The target was an ASCH/PUA domain-containing protein from Hymenobacter.

Target sequence (possibly a single domain of the protein): MTTSLTSYSDAIAPQFQITDPTHRQTHDLKTWPECFAAVKAGNKPFDVRRNEENFQVGDLLMLREFDPDTEQYTGRTITRWVSYVLQGGLFGVQPDWCVLGFSELAPIPTGMTDIRLW

Starting nanobody (VHH), numbered sequentially along the chain: QVQLVESGGGSVQAGGSLRLSCAASGNTYRILTMGWFRQAPGKEREGVAALDRVGGNTYYADSVKGRFTVSLDNAKNTVYLQMNSLKPEDTALYYCAAAPSFDSTTLFDPGEYDYWGQGTQVTVSA

A model of the two together, with the target as the first chain:
Amino acid sequence: MTTSLTSYSDAIAPQFQITDPTHRQTHDLKTWPECFAAVKAGNKPFDVRRNEENFQVGDLLMLREFDPDTEQYTGRTITRWVSYVLQGGLFGVQPDWCVLGFSELAPIPTGMTDIRLW
Amino acid sequence: QVQLVESGGGSVQAGGSLRLSCAASGNTYRILTMGWFRQAPGKEREGVAALDRVGGNTYYADSVKGRFTVSLDNAKNTVYLQMNSLKPEDTALYYCAAAPSFDSTTLFDPGEYDYWGQGTQVTVSA
């Protein structure tokens, strides 16, 4: 961030708006059956992985169930909204990794991109 | 809030076709699943077709596979149900439904949908 944390609206508002869901990134994530079941049950509202796809709040995760025994996708899919991204390098998370928080509901835009303190 | 308005219902003879429309308005960017349900007199509401707005896949009840096609026009925020080779058994009140989530295993569960239209009547005569 070079100018995005100031209070002037031009640097914050355009970068933070969710104006058109057809323009957000969608990430296709292989999900093992145990993890898929936990997500479906509501017990696992997060995922930990390398940040190789530039995950952003407001992105969509297509969690596709993958059976490692047959080495095939089962055809079951759950789609979730990225609600939070904890970048690695702190709290014991490796620097090239991240923690993705996700939700069934689209994240609420904060508008001015006020404070991202977490 | 999302509002759904169906149109295109009517009466048709068996073997005919109808196209239903469902215009979505309001905060539609949050909708990931669109579905069509129907309810015949004296029967329970049943799922007919569903569309994954993100992945693009469509899903159909066995009773309508090969005859019905669901599609989406994102520019108009409108979902269509093309119904071909109609049978008297297709007579029902047809509902459009929308959900802010997607789960391929529960697409025909009415309880998974948050928003509903008022319905449009389809009547198929022998």

All structures and changes in binding described here were computed from modelled interfaces, and none was measured.

## Design 1: positions 104 and 105

The mutations p.Ser104Thr and p.Thr105Asp were introduced together in CDR3 of the starting nanobody. Ser104 had hydrogen-bonded to the backbone of target Thr77, while Thr105 had hydrogen-bonded to target Lys40 and rested against Arg76.

With both introduced, the predicted verdict for binding was improvement, and this design became the baseline. Thr104 kept the hydrogen bonds and added packing against Thr77, and Asp105 formed salt bridges with Lys40 and Arg76. The pose shifted, and binder Phe102 gained contact with target Met62 and further hydrogen bonding to Thr79. A carboxylate suits a pair of basic neighbours, and threonine adds a methyl group without giving up the hydroxyl, but this design could not apportion the gain.

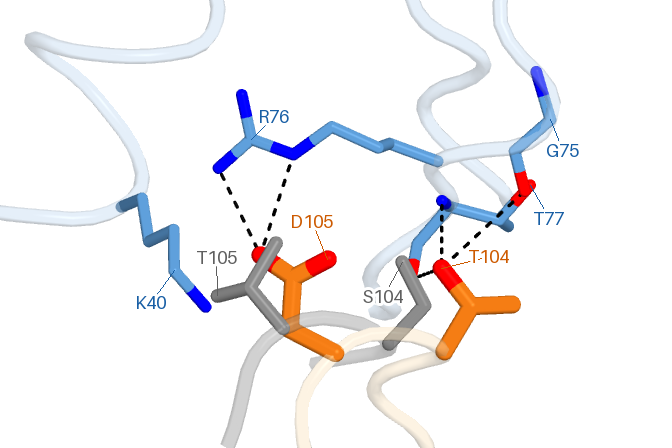
Close-up of p.Ser104Thr and p.Thr105Asp with target Lys40, Arg76 and Thr77, showing old side chains in gray, new ones in orange and target residues in blue. Throughout, dashed lines are the polar contacts of just the one model drawn; some don't hold up in repeat predictions, and the text doesn't count them.

## Design 2: positions 32 and 104

This design combined p.Leu32Met in CDR1 with p.Thr104Tyr in CDR3. Leu32 had lain against Leu60, Thr79 and Trp81 on the target's strands, and Thr104 had been hydrogen-bonded to and packed against target Thr77.

With the pair in place, predicted binding fell sharply, and neither was kept. The complex could not be modelled reliably, so no new contacts could be assigned. Methionine is longer and more flexible than leucine, and tyrosine is much bulkier than threonine, so either might have disturbed a close fit.

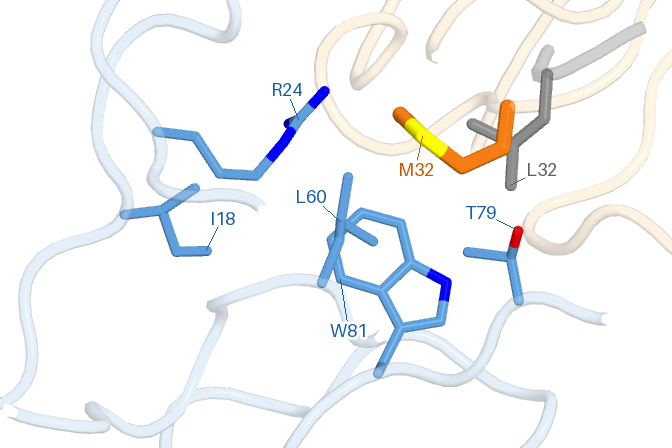
Position 32 (p.Leu32Met) with target Leu60, Thr79 and Trp81.

## Design 3: position 102

The mutation p.Phe102Ser altered a CDR3 residue that had touched target Met62, Thr77 and Thr79 and paired with Thr79 backbone to backbone.

Against the target, this made for a worse predicted binder, and Phe102 was retained. Ser102 hydrogen-bonded to Thr79 but lost the packing and the backbone pairing. In the shifted pose, binder Tyr29 reached target Arg24 and binder Val54 and Asp103 reached Thr79, but Asp103 lost its salt bridge to Lys40. The new contacts apparently could not replace a broad aromatic ring lying across the strands.

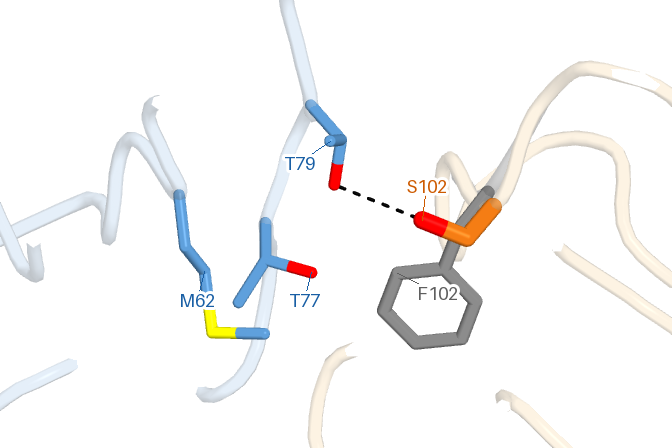
Position 102 (p.Phe102Ser) with target Met62, Thr77 and Thr79.

## Design 4: positions 29 and 51

Here p.Tyr29Leu in CDR1 accompanied p.Leu51Ser in CDR2. Tyr29 had rested on Pro21 in a target loop, whereas Leu51 had made no consistent contact with the target.

When these were introduced, the computed verdict was essentially no change, and the baseline stood. The pose moved, Leu29 settled against target Thr22, and Ser51 remained out of steady contact. One modest contact with the loop seemed to have been exchanged for another, although opposing effects of the mutations could not be excluded.

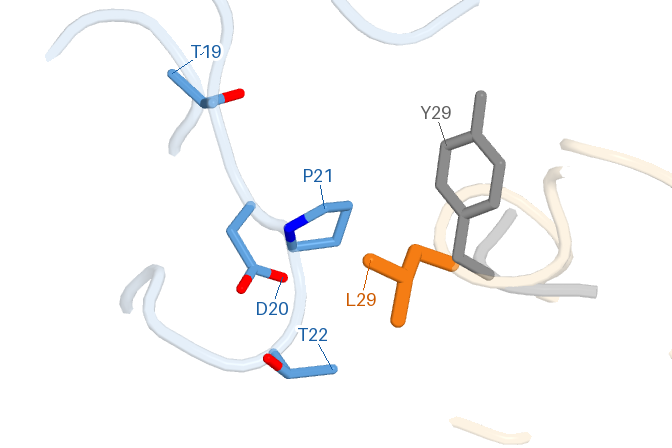
Position 29 (p.Tyr29Leu) with target Pro21 and Thr22.

## Design 5: position 103

The mutation p.Asp103Phe replaced a CDR3 residue that had formed a salt bridge with Lys40, on a target helix, and had leaned against target Ile78.

With Phe103 in place, predicted binding dropped steeply, and the mutation was discarded. No dependable binding pose emerged. Phenylalanine cannot pair with the charge of a lysine and needs much more room than aspartate, so the lost salt bridge, crowding or both were probably responsible.

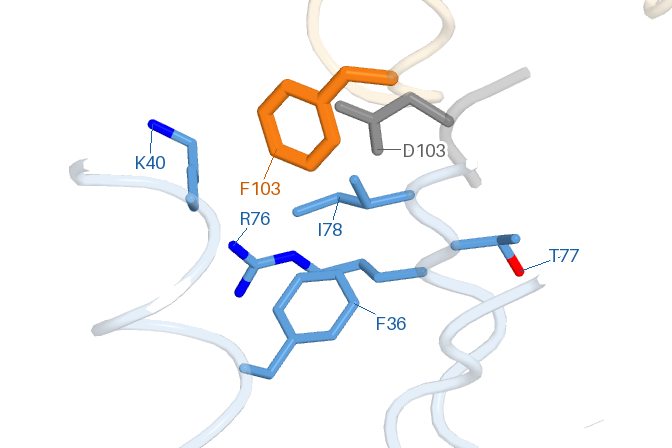
Position 103 (p.Asp103Phe) with target Lys40 and Ile78.

## Design 6: position 104

The mutation p.Thr104Tyr was now made alone. In the baseline, Thr104 had sat against target Thr77 and hydrogen-bonded to its backbone.

This made for a far worse predicted binder, and Thr104 stayed. Again the nanobody could not be placed with confidence. Where the two backbones run this close, a large ring probably does not fit, and the tyrosine hydroxyl lies too far out to substitute for that of threonine. This mutation was sufficient to account for the result of design 2, leaving the effect of Met32 unknown.

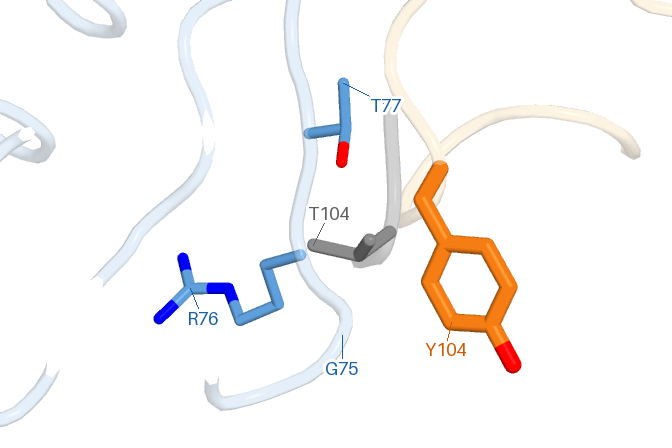
Position 104 (p.Thr104Tyr) with target Gly75, Arg76 and Thr77.

## Design 7: position 105

The mutation p.Asp105Ser changed the CDR3 residue that had packed against target Lys40 and formed salt bridges with both Lys40 and Arg76.

Once it was introduced, the predicted verdict was severe impairment, and Asp105 was retained. Ser105 offered only a hydrogen bond to Lys40. The pose shifted, and binder Phe102 gave up the contacts it had gained in design 1. Because the starting threonine was also a neutral hydrogen-bonding residue, the result suggested that the negative charge had contributed to that earlier improvement.

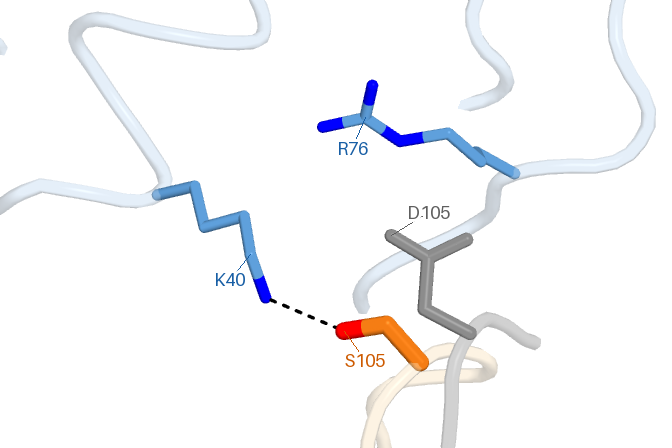
Position 105 (p.Asp105Ser) with target Lys40 and Arg76.

## Design 8: positions 32 and 51

This design paired p.Leu32Tyr with p.Leu51Val. Leu32 had occupied the largely nonpolar patch formed by target Leu60, Thr79 and Trp81, while Leu51 had lacked a stable target contact.

With both in place, computed binding fell heavily, and the baseline was unchanged. The modelled complex was too uncertain for contacts to be read. Tyr32 was the likelier cause, since it brought a larger, more polar side chain to that patch and position 51 had appeared to tolerate serine in design 4. Neither mutation was tested alone, however.

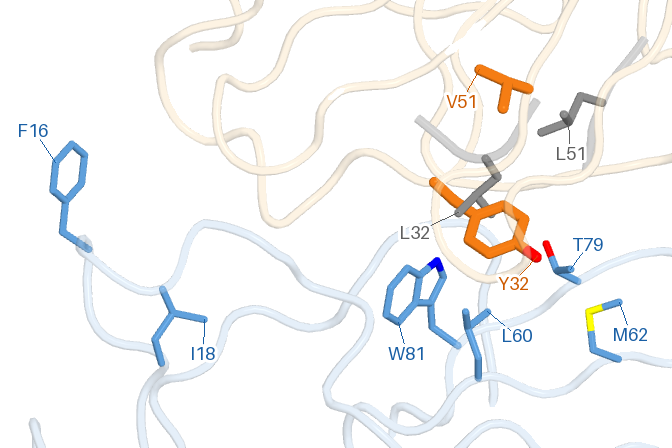
The mutations p.Leu32Tyr and p.Leu51Val with target Leu60, Thr79 and Trp81.

## Design 9: position 53

The mutation p.Arg53Leu was made in CDR2, where the arginine had not engaged the target consistently.

It made for a binder predicted to be about the same, and was not carried forward. In an altered pose, Leu53 met target Phe16, as did binder Ala24, Met34 and Asn77, while binder Val54 lost contact with target Thr26. Leucine is a natural partner for an aromatic ring, but Phe16 lies near the target's N terminus, and ordering a possibly mobile segment may have offset the benefit.

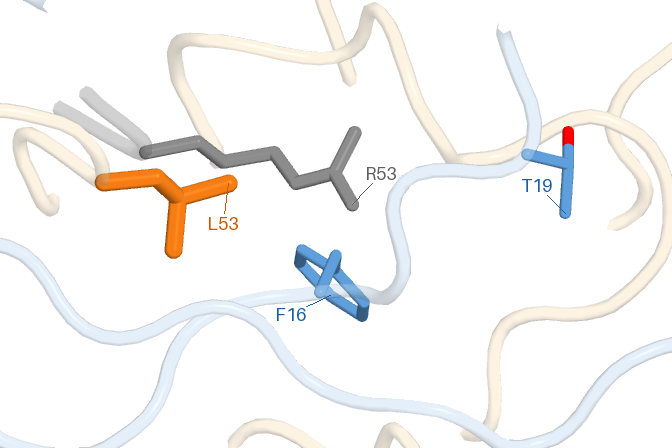
Position 53 (p.Arg53Leu) with target Phe16 and Thr19.

## Design 10: position 54

The mutation p.Val54Gly removed a CDR2 side chain that had nestled against target Thr26, Leu60 and Met62.

On its introduction, the predicted verdict was improvement, and this design became the baseline. The pose shifted, and Gly54 hydrogen-bonded through its backbone to Thr26. Binder Phe102 lost its Met62 contact and its extra hydrogen bonding to Thr79, but kept the backbone pairing. Glycine's small size and conformational freedom probably let CDR2 approach the strand in a way that outweighed the lost packing.

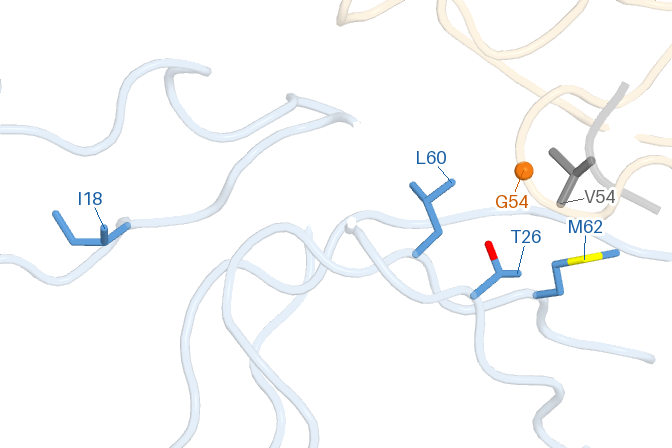
Position 54 (p.Val54Gly) with target Thr26, Leu60 and Met62.

## Design 11: positions 104 and 105

The mutations p.Thr104Val and p.Asp105Ser were applied together. Thr104 had still been packed against target Thr77 and bonded to its backbone, and Asp105 had still paired with target Lys40 and Arg76.

With these in place, predicted binding declined sharply, and both were rejected. No trustworthy pose was obtained. Valine resembles threonine in shape but lacks the hydroxyl, so the pair removed a hydrogen-bonding group and a charge from adjacent positions. Ser105 alone had already been very unfavorable in design 7, so the cost of Val104 remained uncertain.

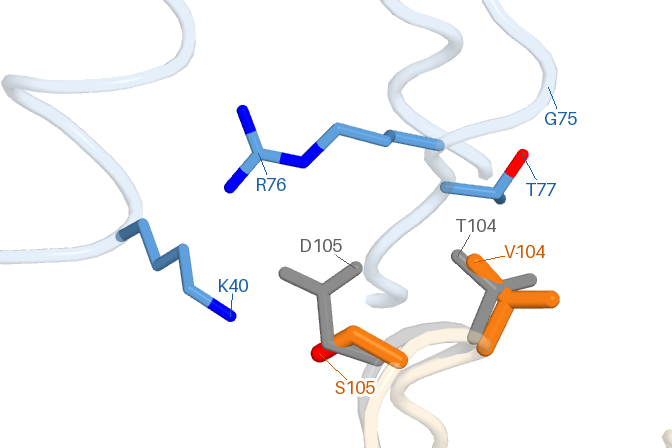
The mutations p.Thr104Val and p.Asp105Ser laid onto the baseline pose, with target Lys40, Arg76 and Thr77.

## Design 12: positions 29 and 53

Here p.Tyr29Ile was combined with p.Arg53Tyr. In this baseline, Tyr29 had contacted target Pro21, Trp81 and Ala106 and made a backbone hydrogen bond with Arg24. Binder Arg53 had lain near the like-charged Arg24.

The pair made for a worse predicted binder and was not adopted. Ile29 kept the hydrogen bond but packed only against Thr22, and Tyr53 merely grazed Arg24. As the pose moved, binder Gly54 lost its bond to target Thr26, although Phe102 and Asp105 recovered some earlier contacts. The losses at positions 29 and 54 may have outweighed any relief of charge repulsion. Tyr29 had been more extensively engaged here than in design 4, which could explain why its replacement was tolerated then, but the mutations were not separated.

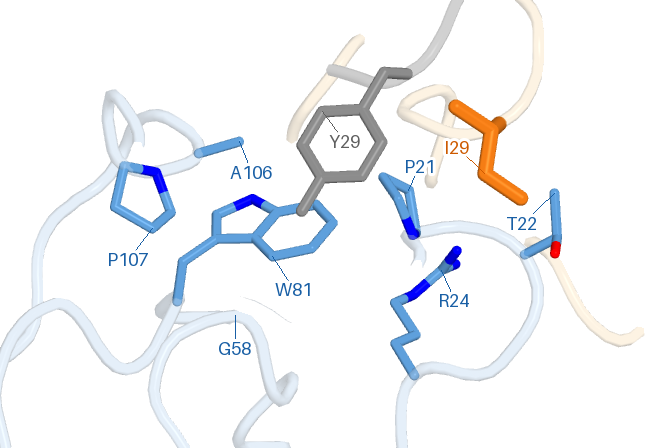
Position 29 (p.Tyr29Ile) with target Pro21, Thr22, Arg24, Trp81 and Ala106.

## Design 13: position 100

The mutation p.Pro100Leu changed a CDR3 residue that had made only marginal contact with Glu104 in a target loop.

When it was introduced, the computed verdict was improvement, and this design became the baseline. Leu100 likewise only brushed Glu104, so the contacts did not explain the gain. Releasing the backbone constraint of proline may have helped CDR3 present residues 102 to 105.

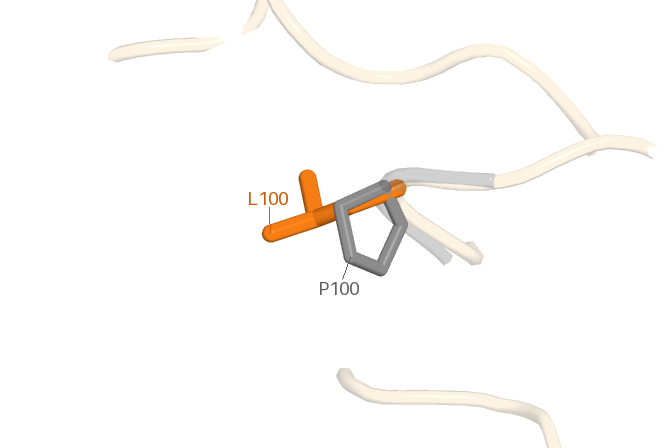
Position 100 (p.Pro100Leu), with no target residue close enough to be drawn.

## Design 14: position 29

The mutation p.Tyr29Pro replaced a residue that by now had rested against target Pro21, Trp81 and Trp118, with its backbone hydrogen-bonded to Arg24.

With Pro29 in place, predicted binding fell markedly, and Tyr29 was kept. The pose shifted, and of those contacts only the one with Pro21 survived. Proline has little reach, lacks an amide hydrogen and restricts the backbone, which plausibly cost both the tryptophan contacts and the hydrogen bond.

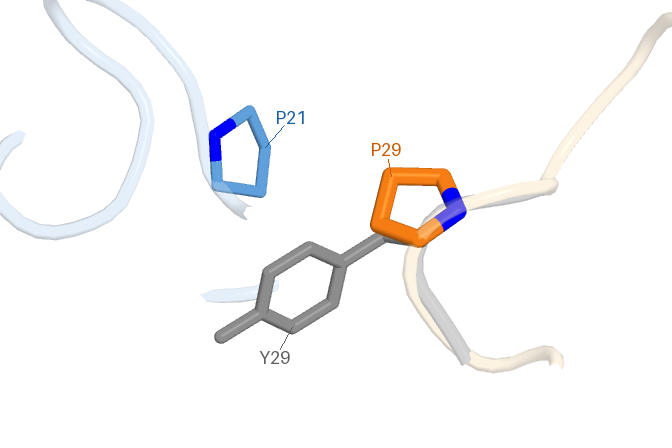
Position 29 (p.Tyr29Pro) with target Pro21, the previous binder being laid onto the new pose.

## Design 15: position 102

The mutation p.Phe102Leu was made where the aromatic ring had covered target Thr77 and Thr79 and the backbone had paired with Thr79.

Against the target, it made for a much worse predicted binder, and Phe102 remained. Leu102 preserved those contacts, reached Met62 and added hydrogen bonding to Thr79, while binder Tyr29 lost contact with Trp81. The contacts did not account for so large a decline. Taken with design 3, the result suggested that the flat ring mattered in a way that neither a polar nor an aliphatic side chain reproduced.

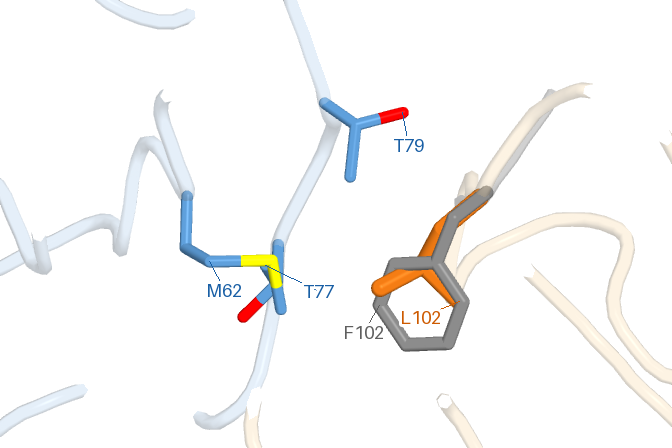
Position 102 (p.Phe102Leu) with target Met62, Thr77 and Thr79.

## Outcome and target preferences

Design 13 was the best overall, carrying p.Val54Gly, p.Pro100Leu, p.Ser104Thr and p.Thr105Asp. It was predicted to bind far better than the starting nanobody, and its interface was modelled with confidence.

Final sequence: QVQLVESGGGSVQAGGSLRLSCAASGNTYRILTMGWFRQAPGKEREGVAALDRGGGNTYYADSVKGRFTVSLDNAKNTVYLQMNSLKPEDTALYYCAAALSFDTDTLFDPGEYDYWGQGTQVTVSA

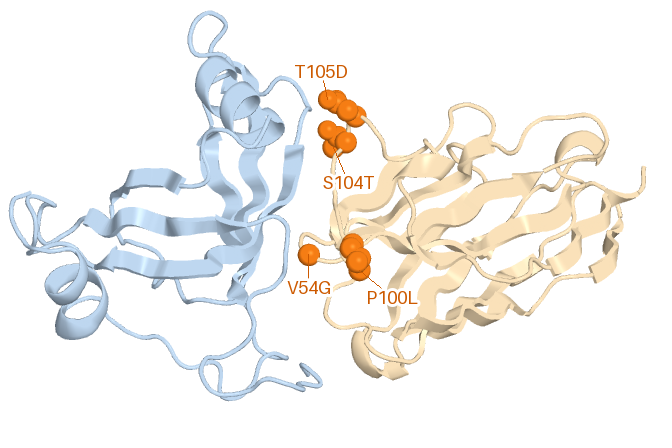
The whole final complex, with the target in pale blue, the binder in pale orange and side chains that differ from the start as orange spheres.

The predictions favored an interface carried by CDR3 residues 102 to 105, running along the target strand from Thr77 to Thr79. The preferred side chains were an aromatic phenylalanine at 102, a small hydroxyl-bearing residue such as threonine at 104, and aspartates at 103 and 105 to meet target Lys40 and, from 105, Arg76. In CDR1, they favored keeping Leu32 on the Leu60, Thr79 and Trp81 patch, although it was never varied alone, and Tyr29 against Pro21, Trp81 and Trp118. Glycine was preferred to valine at 54, beside target Thr26, and leucine to proline at 100, for reasons that remained unclear.

The predictions disfavored neutral replacements for either aspartate, a bulky ring at 104, serine or leucine at 102, and proline at 29. Additional contacts were not in themselves a sign of stronger predicted binding: reaching target Phe16 brought no clear benefit, whereas giving up the packing of Val54 did.